# Side-chain swaps in a minibinder against a Fido domain-containing protein

A tryptophan on a helix is the most distinctive residue of the site studied here, on a Fido domain-containing protein. All structures and outcomes were computed, and none was checked by experiment.

Target sequence: MTRYLSLAEFWYLAEHVTGINAATLIKASRVELADSALHAPQAGFGDTDFYPDAYDKAAVLACRIAWNHPLPDGNKRAAWACLLLFIDLNNGSWNDEHPVTDDAVEAMLAVAAREVDEQWFANWLRERVTFRT

Starting 65-residue binder: DEELIDAYLRKAIASNSSKLPWYFASLVKMDGPESFKLFKKKAKKYGEETNSKIFKKFVKKLLKQ

The two are predicted to dock like this:
């Protein structure tokens, strides 16, 4: 069963990413846009899950945070932080032991600039992350 | 941000986690090459001062990159 990030977890991560306390961030942020991005991975209709596998879910989470721009600054880093937590909570691991690569930086820059789409980023993750059942 | 990097490294050591220091390293790398350079420099210093075998192993791997 998939573990999704809460708003509380989002503010905790955003605080660590920016160095700005959560109360101040919330005042300066568009909370509804953060909430929308966090719920996107569980979107569906009836029995149909729009993002059925963990790679699709992880990708939509990161892309929507980066694109929705809920924070005044640090949205790319917040998207990455949320992605890392989502992978960890869902028993994923990086194939190279860790995600610290120039390739990862380039991928997140391309996502943030809208140069690639959600499907591209899901495939990028499929090549680099393994989810255990 | 030097204070944030120090906070990351202290948390990584206190956690004694093999995974958490890599997550912090990746966040700093997303911030830019100058931030990552400072992170590596500070990680080396913290690695020399700590008794954590897990953190020392992380530093050795980090600096080989």
């Amino acid at each position: 069963m998939t573990r999704y990030l809460s708003l509380a977890e989002f503010w905790y991560l955003a605080e660590h990413v920016t160095g700005i306390n959560a109360a101040t961030l919330i005042k300066a942020s568009r909370v509804e846009l953060a909430d929308s991005a966090l719920h996107a991975p569980q979107a569906g209709f009836g029995d149909t899950d729009f993002y059925p596998d963990a790679y699709d879910k992880a990708a939509v989470l990161a892309c929507r945070i980066a694109w929705n721009h809920p924070l005044p600054d640090g949205n790319k880093r917040a998207a990455w932080a949320c992605l890392l937590l989502f992978i960890d909570l869902n028993n994923g691991s990086w194939n190279d032991e860790h995600p610290v690569t120039d390739d990862a930086v380039e991928a997140m820059l391309a996502v943030a600039a809208r140069e690639v789409d959600e499907q591209w980023f899901a495939n990028w993750l499929r090549e680099r992350v393994t989810f255990r059942t | 941000d030097e204070e944030l990097i120090d906070a990351y490294l202290r948390k990584a050591i206190a956690s004694n986690s093999s995974k958490l220091p890599w997550y912090f390293a990746s966040l700093v790398k997303m911030d830019g090459p100058e931030s990552f350079k400072l992170f590596k420099k500070k990680a080396k210093k913290y690695g020399e001062e700590t008794n954590s075998k897990i953190f020392k192993k992380f530093v050795k791997k980090l600096l080989k990159q």

That tryptophan, Trp80, lay among the target's nonpolar Ala81, Leu84, Ala104, Val105 and Met108, near a loop carrying His98 and Val100. The starting binder's second helix covered this surface with Trp22, Tyr23, Ser26, Leu27 and Met30. Binder Lys19, Lys29, Asp31 and Lys61 formed salt bridges with target Asp88, Asp102, Arg77 and Glu97, respectively, while binder Tyr8 and Lys11 met target His16. Each variant carried swaps in the best binder so far, the incumbent, and was compared with it.

1. For L4K+S26A, the predicted change in binding was a large decrease, with no reliable pose. Binder Ser26 had packed and hydrogen-bonded against target Trp80, and alanine lacks the hydroxyl for such a bond. Binder Leu4 had only grazed the target, though the charge introduced there may also have mattered.

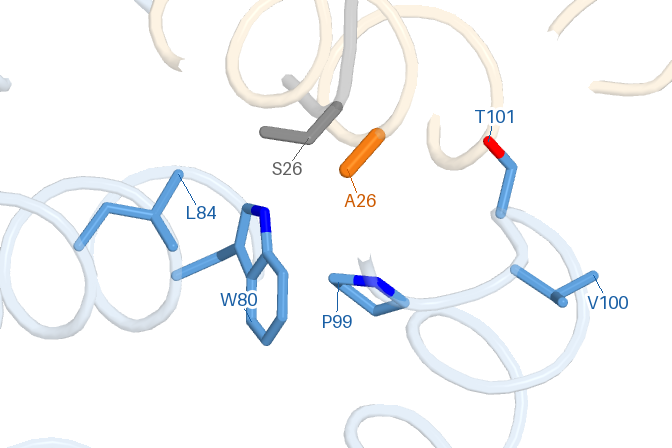
S26A is shown near target Trp80, Leu84 and Val100, with the old side chain gray, the new one orange and target residues blue. Throughout, dashed lines are the polar contacts of just the one model drawn; the description keeps to bonds found in a majority of the models.

2. For L4F+W22F+Y23W, binding was expected to be far weaker than the incumbent's. Binder Trp22 had rested on target His98 and Val100, and binder Tyr23 on target Leu84. All the new residues were aromatic, so ring size and shape may have mattered, but no dependable pose emerged to show how.

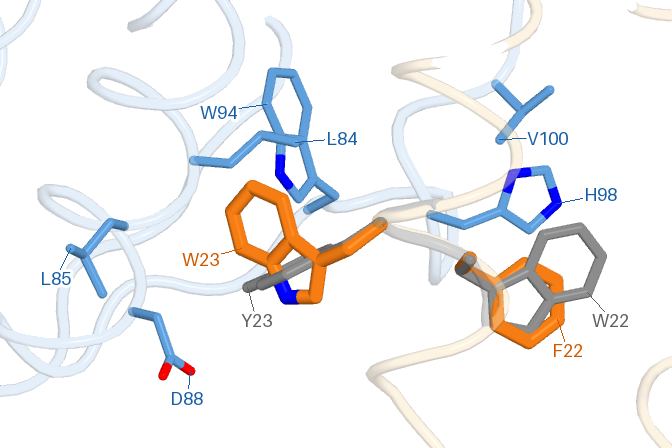
Y23W and W22F are laid onto the earlier design's pose, near target Leu84, Asp88, His98 and Val100.

3. W22L+F36Y was predicted to be a major setback, and its placement was uncertain. Both original binder rings had packed on target Val100. Leucine offers less surface than tryptophan, and tyrosine adds a polar hydroxyl, so either could have disturbed this nonpolar contact.

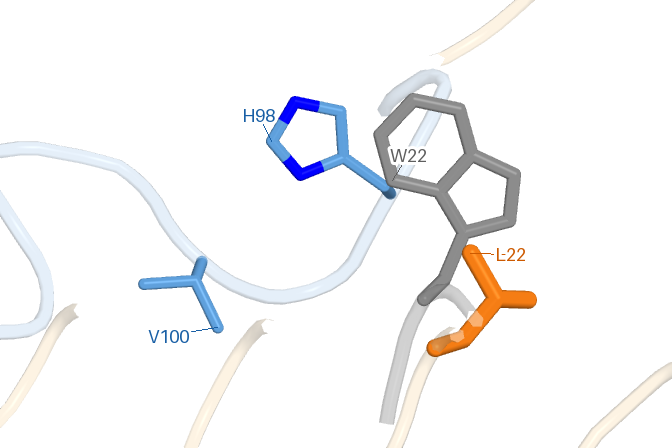
W22L is shown beside target His98 and Val100.

4. With L27N+D31Y, computed binding fell sharply, and no convincing pose remained. Asparagine put a polar amide where binder Leu27 had covered the methyl group of target Ala81. Tyrosine removed the charge that had paired binder Asp31 with target Arg77. Either loss was a plausible cause.

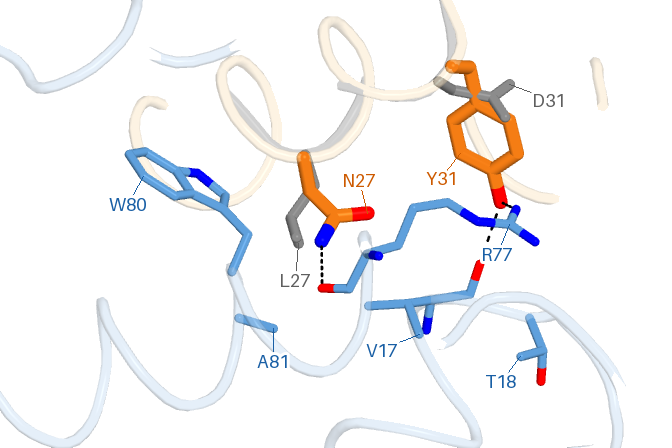
L27N and D31Y are shown near target Val17, Arg77, Trp80 and Ala81.

5. The W22Q+A25V variant was expected to bind more weakly than the incumbent. Binder Gln22 hydrogen-bonded to target Thr101, and binder Val25 packed on the same residue, but the tryptophan's packing on target His98 and Val100 was gone. The binder also lost packing on target His16 and its salt bridge to Asp88, suggesting a wider shift.

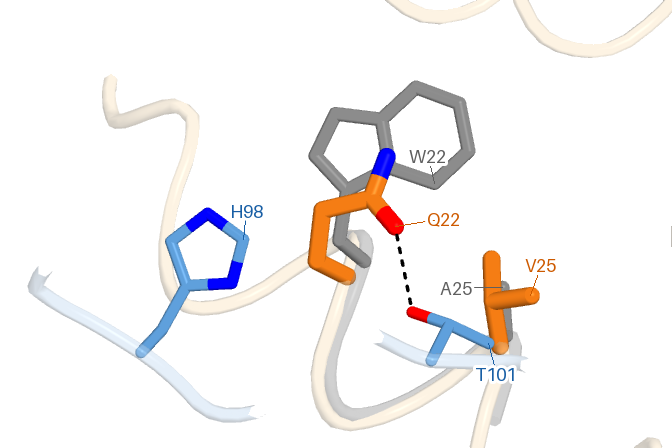
W22Q and A25V are shown near target His98 and Thr101, with the old binder laid onto the new pose.

6. K19E+Y23F+K29R was a predicted setback. Binder Arg29 kept the salt bridge to target Asp102, and binder Phe23 packed on target Ala81 in place of Leu84. The charge reversal at binder position 19 broke the salt bridge to target Asp88. That was a plausible cause, although the swaps were not separated.

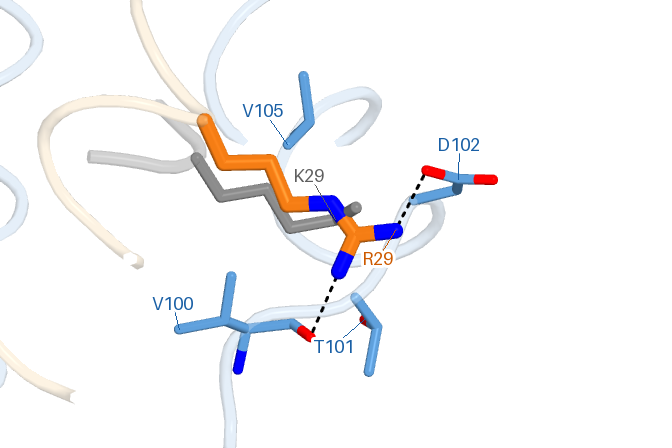
K29R is shown with target Val100, Thr101, Asp102 and Val105.

7. For S26A+D31W, the modelled change in binding was a steep decrease, without a trustworthy pose. The swaps removed the binder's hydroxyl beside target Trp80 and its carboxylate beside target Arg77. Tryptophan can stack against arginine, but there was no sign that it made up for the salt bridge.

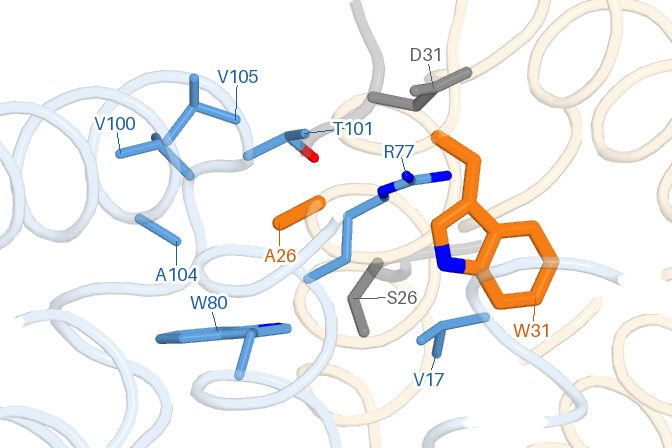
S26A and D31W are shown near target Arg77, Trp80 and Val100.

8. For L27Y+M30V, expected binding was weaker than the incumbent's. Binder Tyr27 kept target Ala81 and also reached Val17. Binder Val30 touched target Lys76 and Trp80 but lost methionine's contacts with Ala104, Val105 and Met108. The short, branched side chain probably could not span that patch.

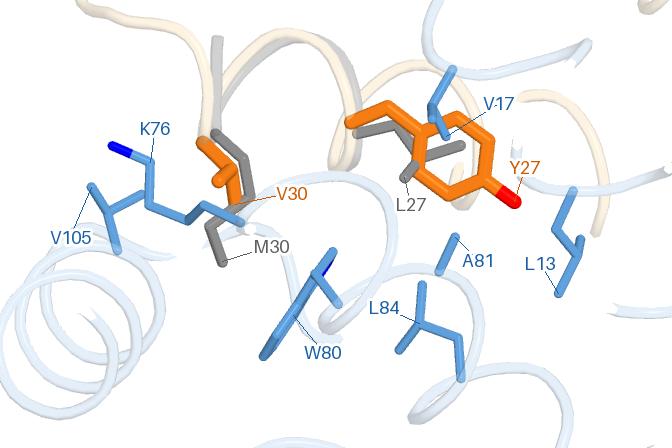
M30V and L27Y are shown among target Val17, Lys76, Trp80, Ala81 and Val105.

9. A25Y+D31G was predicted to be a step backward. Where alanine had only brushed target Val100, binder Tyr25 packed on target Thr101 and hydrogen-bonded to Asp102. Binder Gly31, however, gave up the salt bridge to target Arg77, and glycine tends to destabilize helices. The bridge to target Asp88 and binder Ser26's packing on target Trp80 also disappeared.

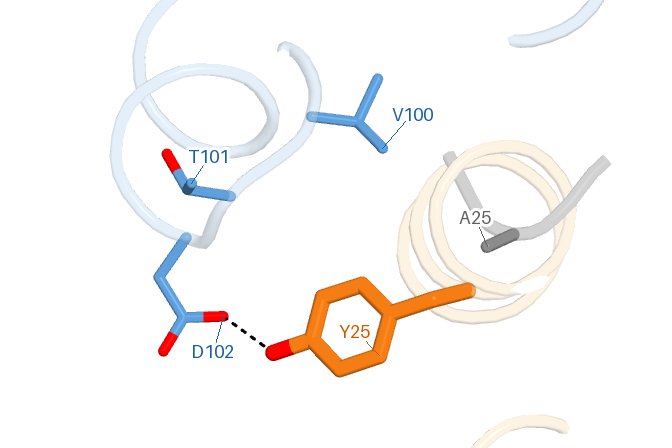
A25Y is shown beside target Val100, Thr101 and Asp102.

10. With Y8F+W22F, predicted binding dropped heavily. Binder Tyr8 had packed on target His16 and hydrogen-bonded to its backbone, whereas Phe8, lacking the hydroxyl, made no lasting contact. Binder Phe22 kept target Val100 but lost His98. These modest chemical changes appeared to loosen separate parts of the interface together.

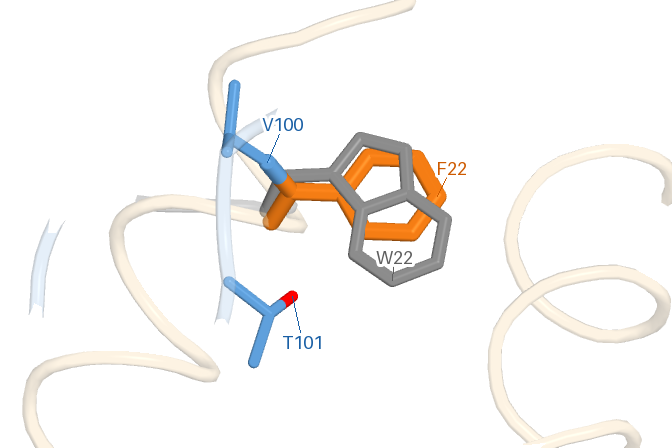
W22F is shown near target Val100 and Thr101, with the old binder laid onto the new pose.

11. The K11L+F24V+S35A variant was expected to bind far more weakly than the incumbent and could not be placed with confidence. Leucine could not reproduce binder Lys11's hydrogen bond to target His16. Binder Phe24 and Ser35 had made no consistent target contact, so any effect from them may have come through the binder's own fold.

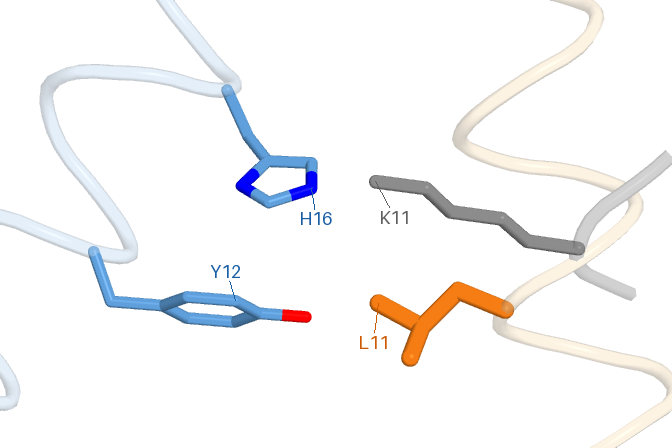
K11L is shown beside target Tyr12 and His16.

12. Y23N+K29Q+M30W was a large predicted setback. Binder Asn23 still touched target Leu84, but neutral Gln29 lost the salt bridge to target Asp102 and the packing on Val105. Binder Trp30 spread across target Lys76, Arg77, Trp80, Val105 and Met108, while binder Ser26 and Asp31 lost their packing on target Trp80 and Arg77. The bulky ring may have displaced its neighbors.

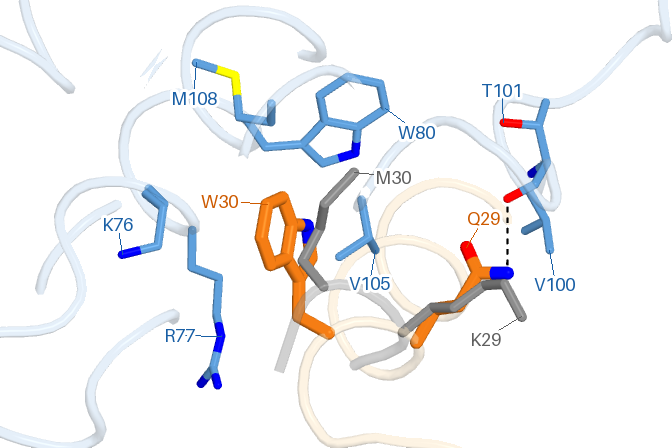
M30W and K29Q are shown among target Lys76, Arg77, Trp80, Val100 and Val105.

13. For M30F+E34R, the computed change in binding was a large decrease, leaving no credible pose. Binder Glu34 had no regular target contact, whereas Met30 had fitted among target Trp80, Ala104, Val105 and Met108. A rigid ring may suit that space less than a flexible chain, although the charge reversal could also have contributed.

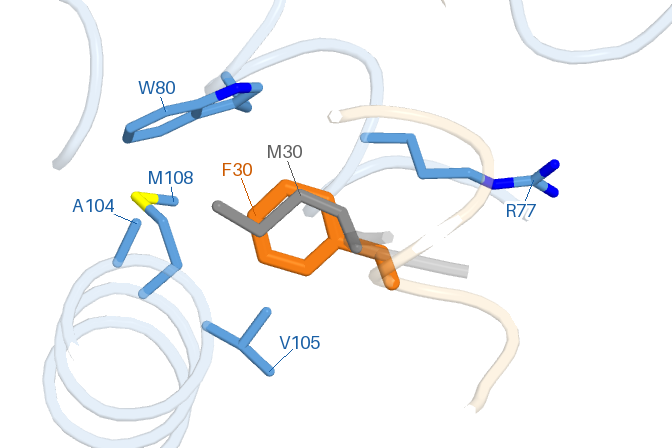
M30F is shown among target Trp80, Ala104, Val105 and Met108.

14. For L4Q+V28T, binding was expected to be stronger than the incumbent's, and both swaps were carried forward. Where leucine had made only glancing contact, binder Gln4 hydrogen-bonded to the backbone of target His16 and Val17, a role well suited to an amide. Binder position 28 stayed off the target, while Leu27 gained packing on target Trp80. Neither swap was tested alone.

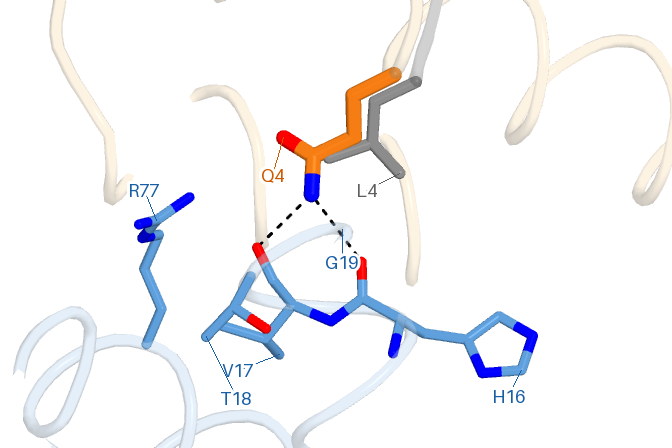
L4Q is shown near target His16, Val17, Thr18 and Gly19.

15. Q4L+N16G+Q65L was a predicted improvement and became the incumbent. Binder Leu65 packed on target Val100, which glutamine had only skimmed, plausibly extending the nonpolar contact there. Binder loop position 16 had no stable target contact before or after. Restoring binder Leu4 gave up the new hydrogen bonds, and Leu27 left target Trp80, so those contacts were apparently dispensable.

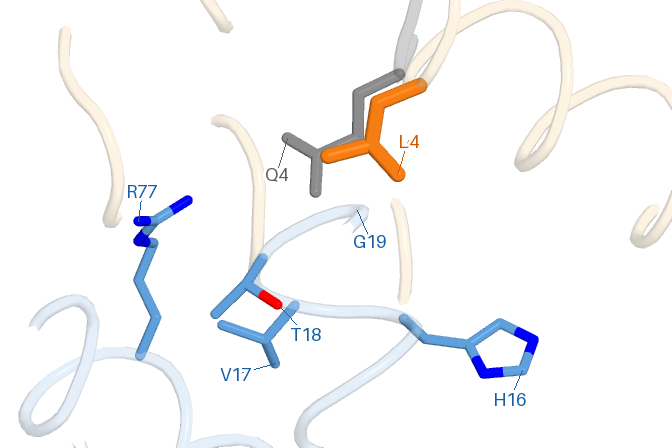
Q4L is shown near target His16, Val17, Thr18 and Gly19.

16. With Y23P+L27A, modelled binding declined steeply, and the pose was unreliable. In the incumbent, binder Tyr23 had packed on target Leu84 and Asp88, and binder Leu27 on target Ala81. Both replacements were smaller, and proline probably also distorted the main binding helix.

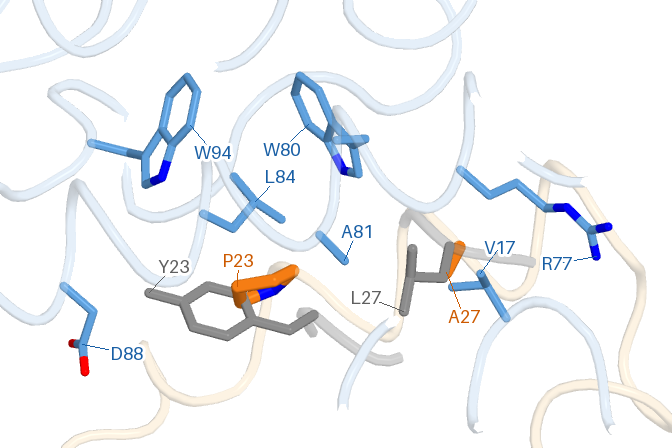
Y23P and L27A are shown near target Trp80, Ala81, Leu84 and Asp88.

17. The L27W+L65W variant was expected to bind far more weakly than the incumbent. The binder's leucines had packed on target Ala81 and Val100, respectively. Tryptophan may have been too bulky at either place, but without a well-defined pose this remained a conjecture.

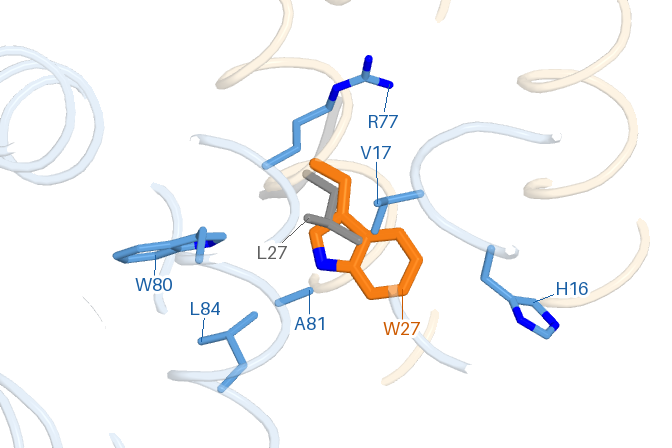
L27W is shown near target Val17, Trp80, Ala81 and Leu84.

18. K11Q+Y23F was predicted to be an improvement, and both swaps were kept. Binder Gln11 retained a hydrogen bond to target His16, although lysine's packing there and its bond to target Tyr12 were lost. Binder Phe23 left target Asp88 and packed on Leu13, Ala81 and Leu84, a nonpolar patch suited to a ring without a hydroxyl. Y23F had also appeared in variant 6, where its companion swaps may have masked a benefit.

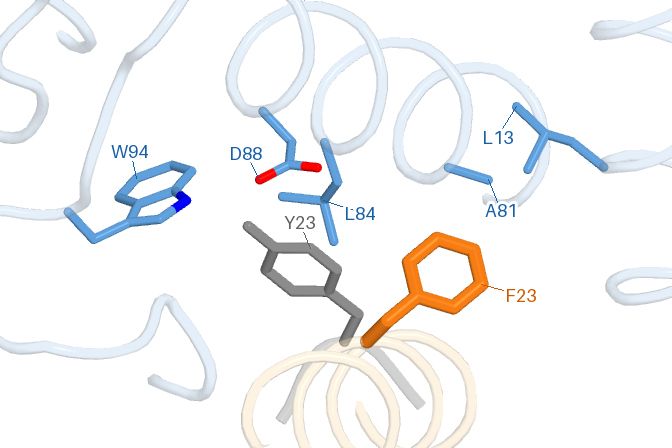
Y23F is shown among target Leu13, Ala81, Leu84 and Asp88.

19. For W22Q+F23L, the predicted change in binding was a large decrease. Binder Gln22 touched target His98 but not Val100, and binder Leu23 kept target Ala81 and Leu84 but not Leu13. Binder Tyr8 moved from target His16 to Val17, and binder Leu27 lost target Ala81. Removing both rings seemed to unseat the binder.

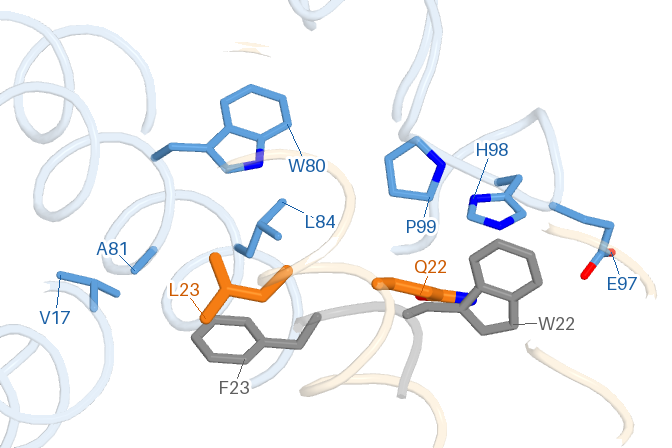
F23L and W22Q are shown near target Ala81, Leu84 and His98.

The best design was variant 18, which differed from the start by K11Q+N16G+Y23F+V28T+Q65L. Its modelled interface was confident, and its predicted binding was far stronger than the starting binder's.

Final binder: DEELIDAYLRQAIASGSSKLPWFFASLTKMDGPESFKLFKKKAKKYGEETNSKIFKKFVKKLLKL

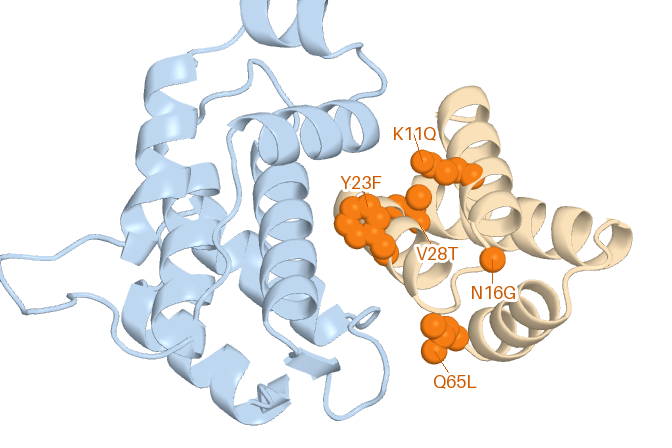
The final complex is shown with the target pale blue, the binder pale orange and side chains that differ from the start as orange spheres.

Because swaps always came in groups, the preferences at individual positions were inferred. The predictions favored a second helix with closely fitted nonpolar side chains: binder Trp22 on target His98 and Val100, Phe23 on Leu13, Ala81 and Leu84, Leu27 on Val17 and Ala81, and flexible Met30 among Trp80, Ala104, Val105 and Met108. Binder Ser26 supplied a small hydrogen-bonding group beside target Trp80, while binder Phe36 and Leu65 added nonpolar cover on target Val100.

Around this core, the predictions favored complementary charges, with binder Lys19, Lys29 and Lys61 facing target Asp88, Asp102 and Glu97, and binder Asp31 facing target Arg77. Target His16 was best served by hydrogen-bonding partners, Tyr8 and Gln11 in the final binder. The changes to avoid, by the same predictions, were shrinking Trp22, putting rings or shorter side chains at positions 27 and 30, removing the hydroxyls at 8 and 26, breaking salt bridges, and placing proline or glycine within the binding helix.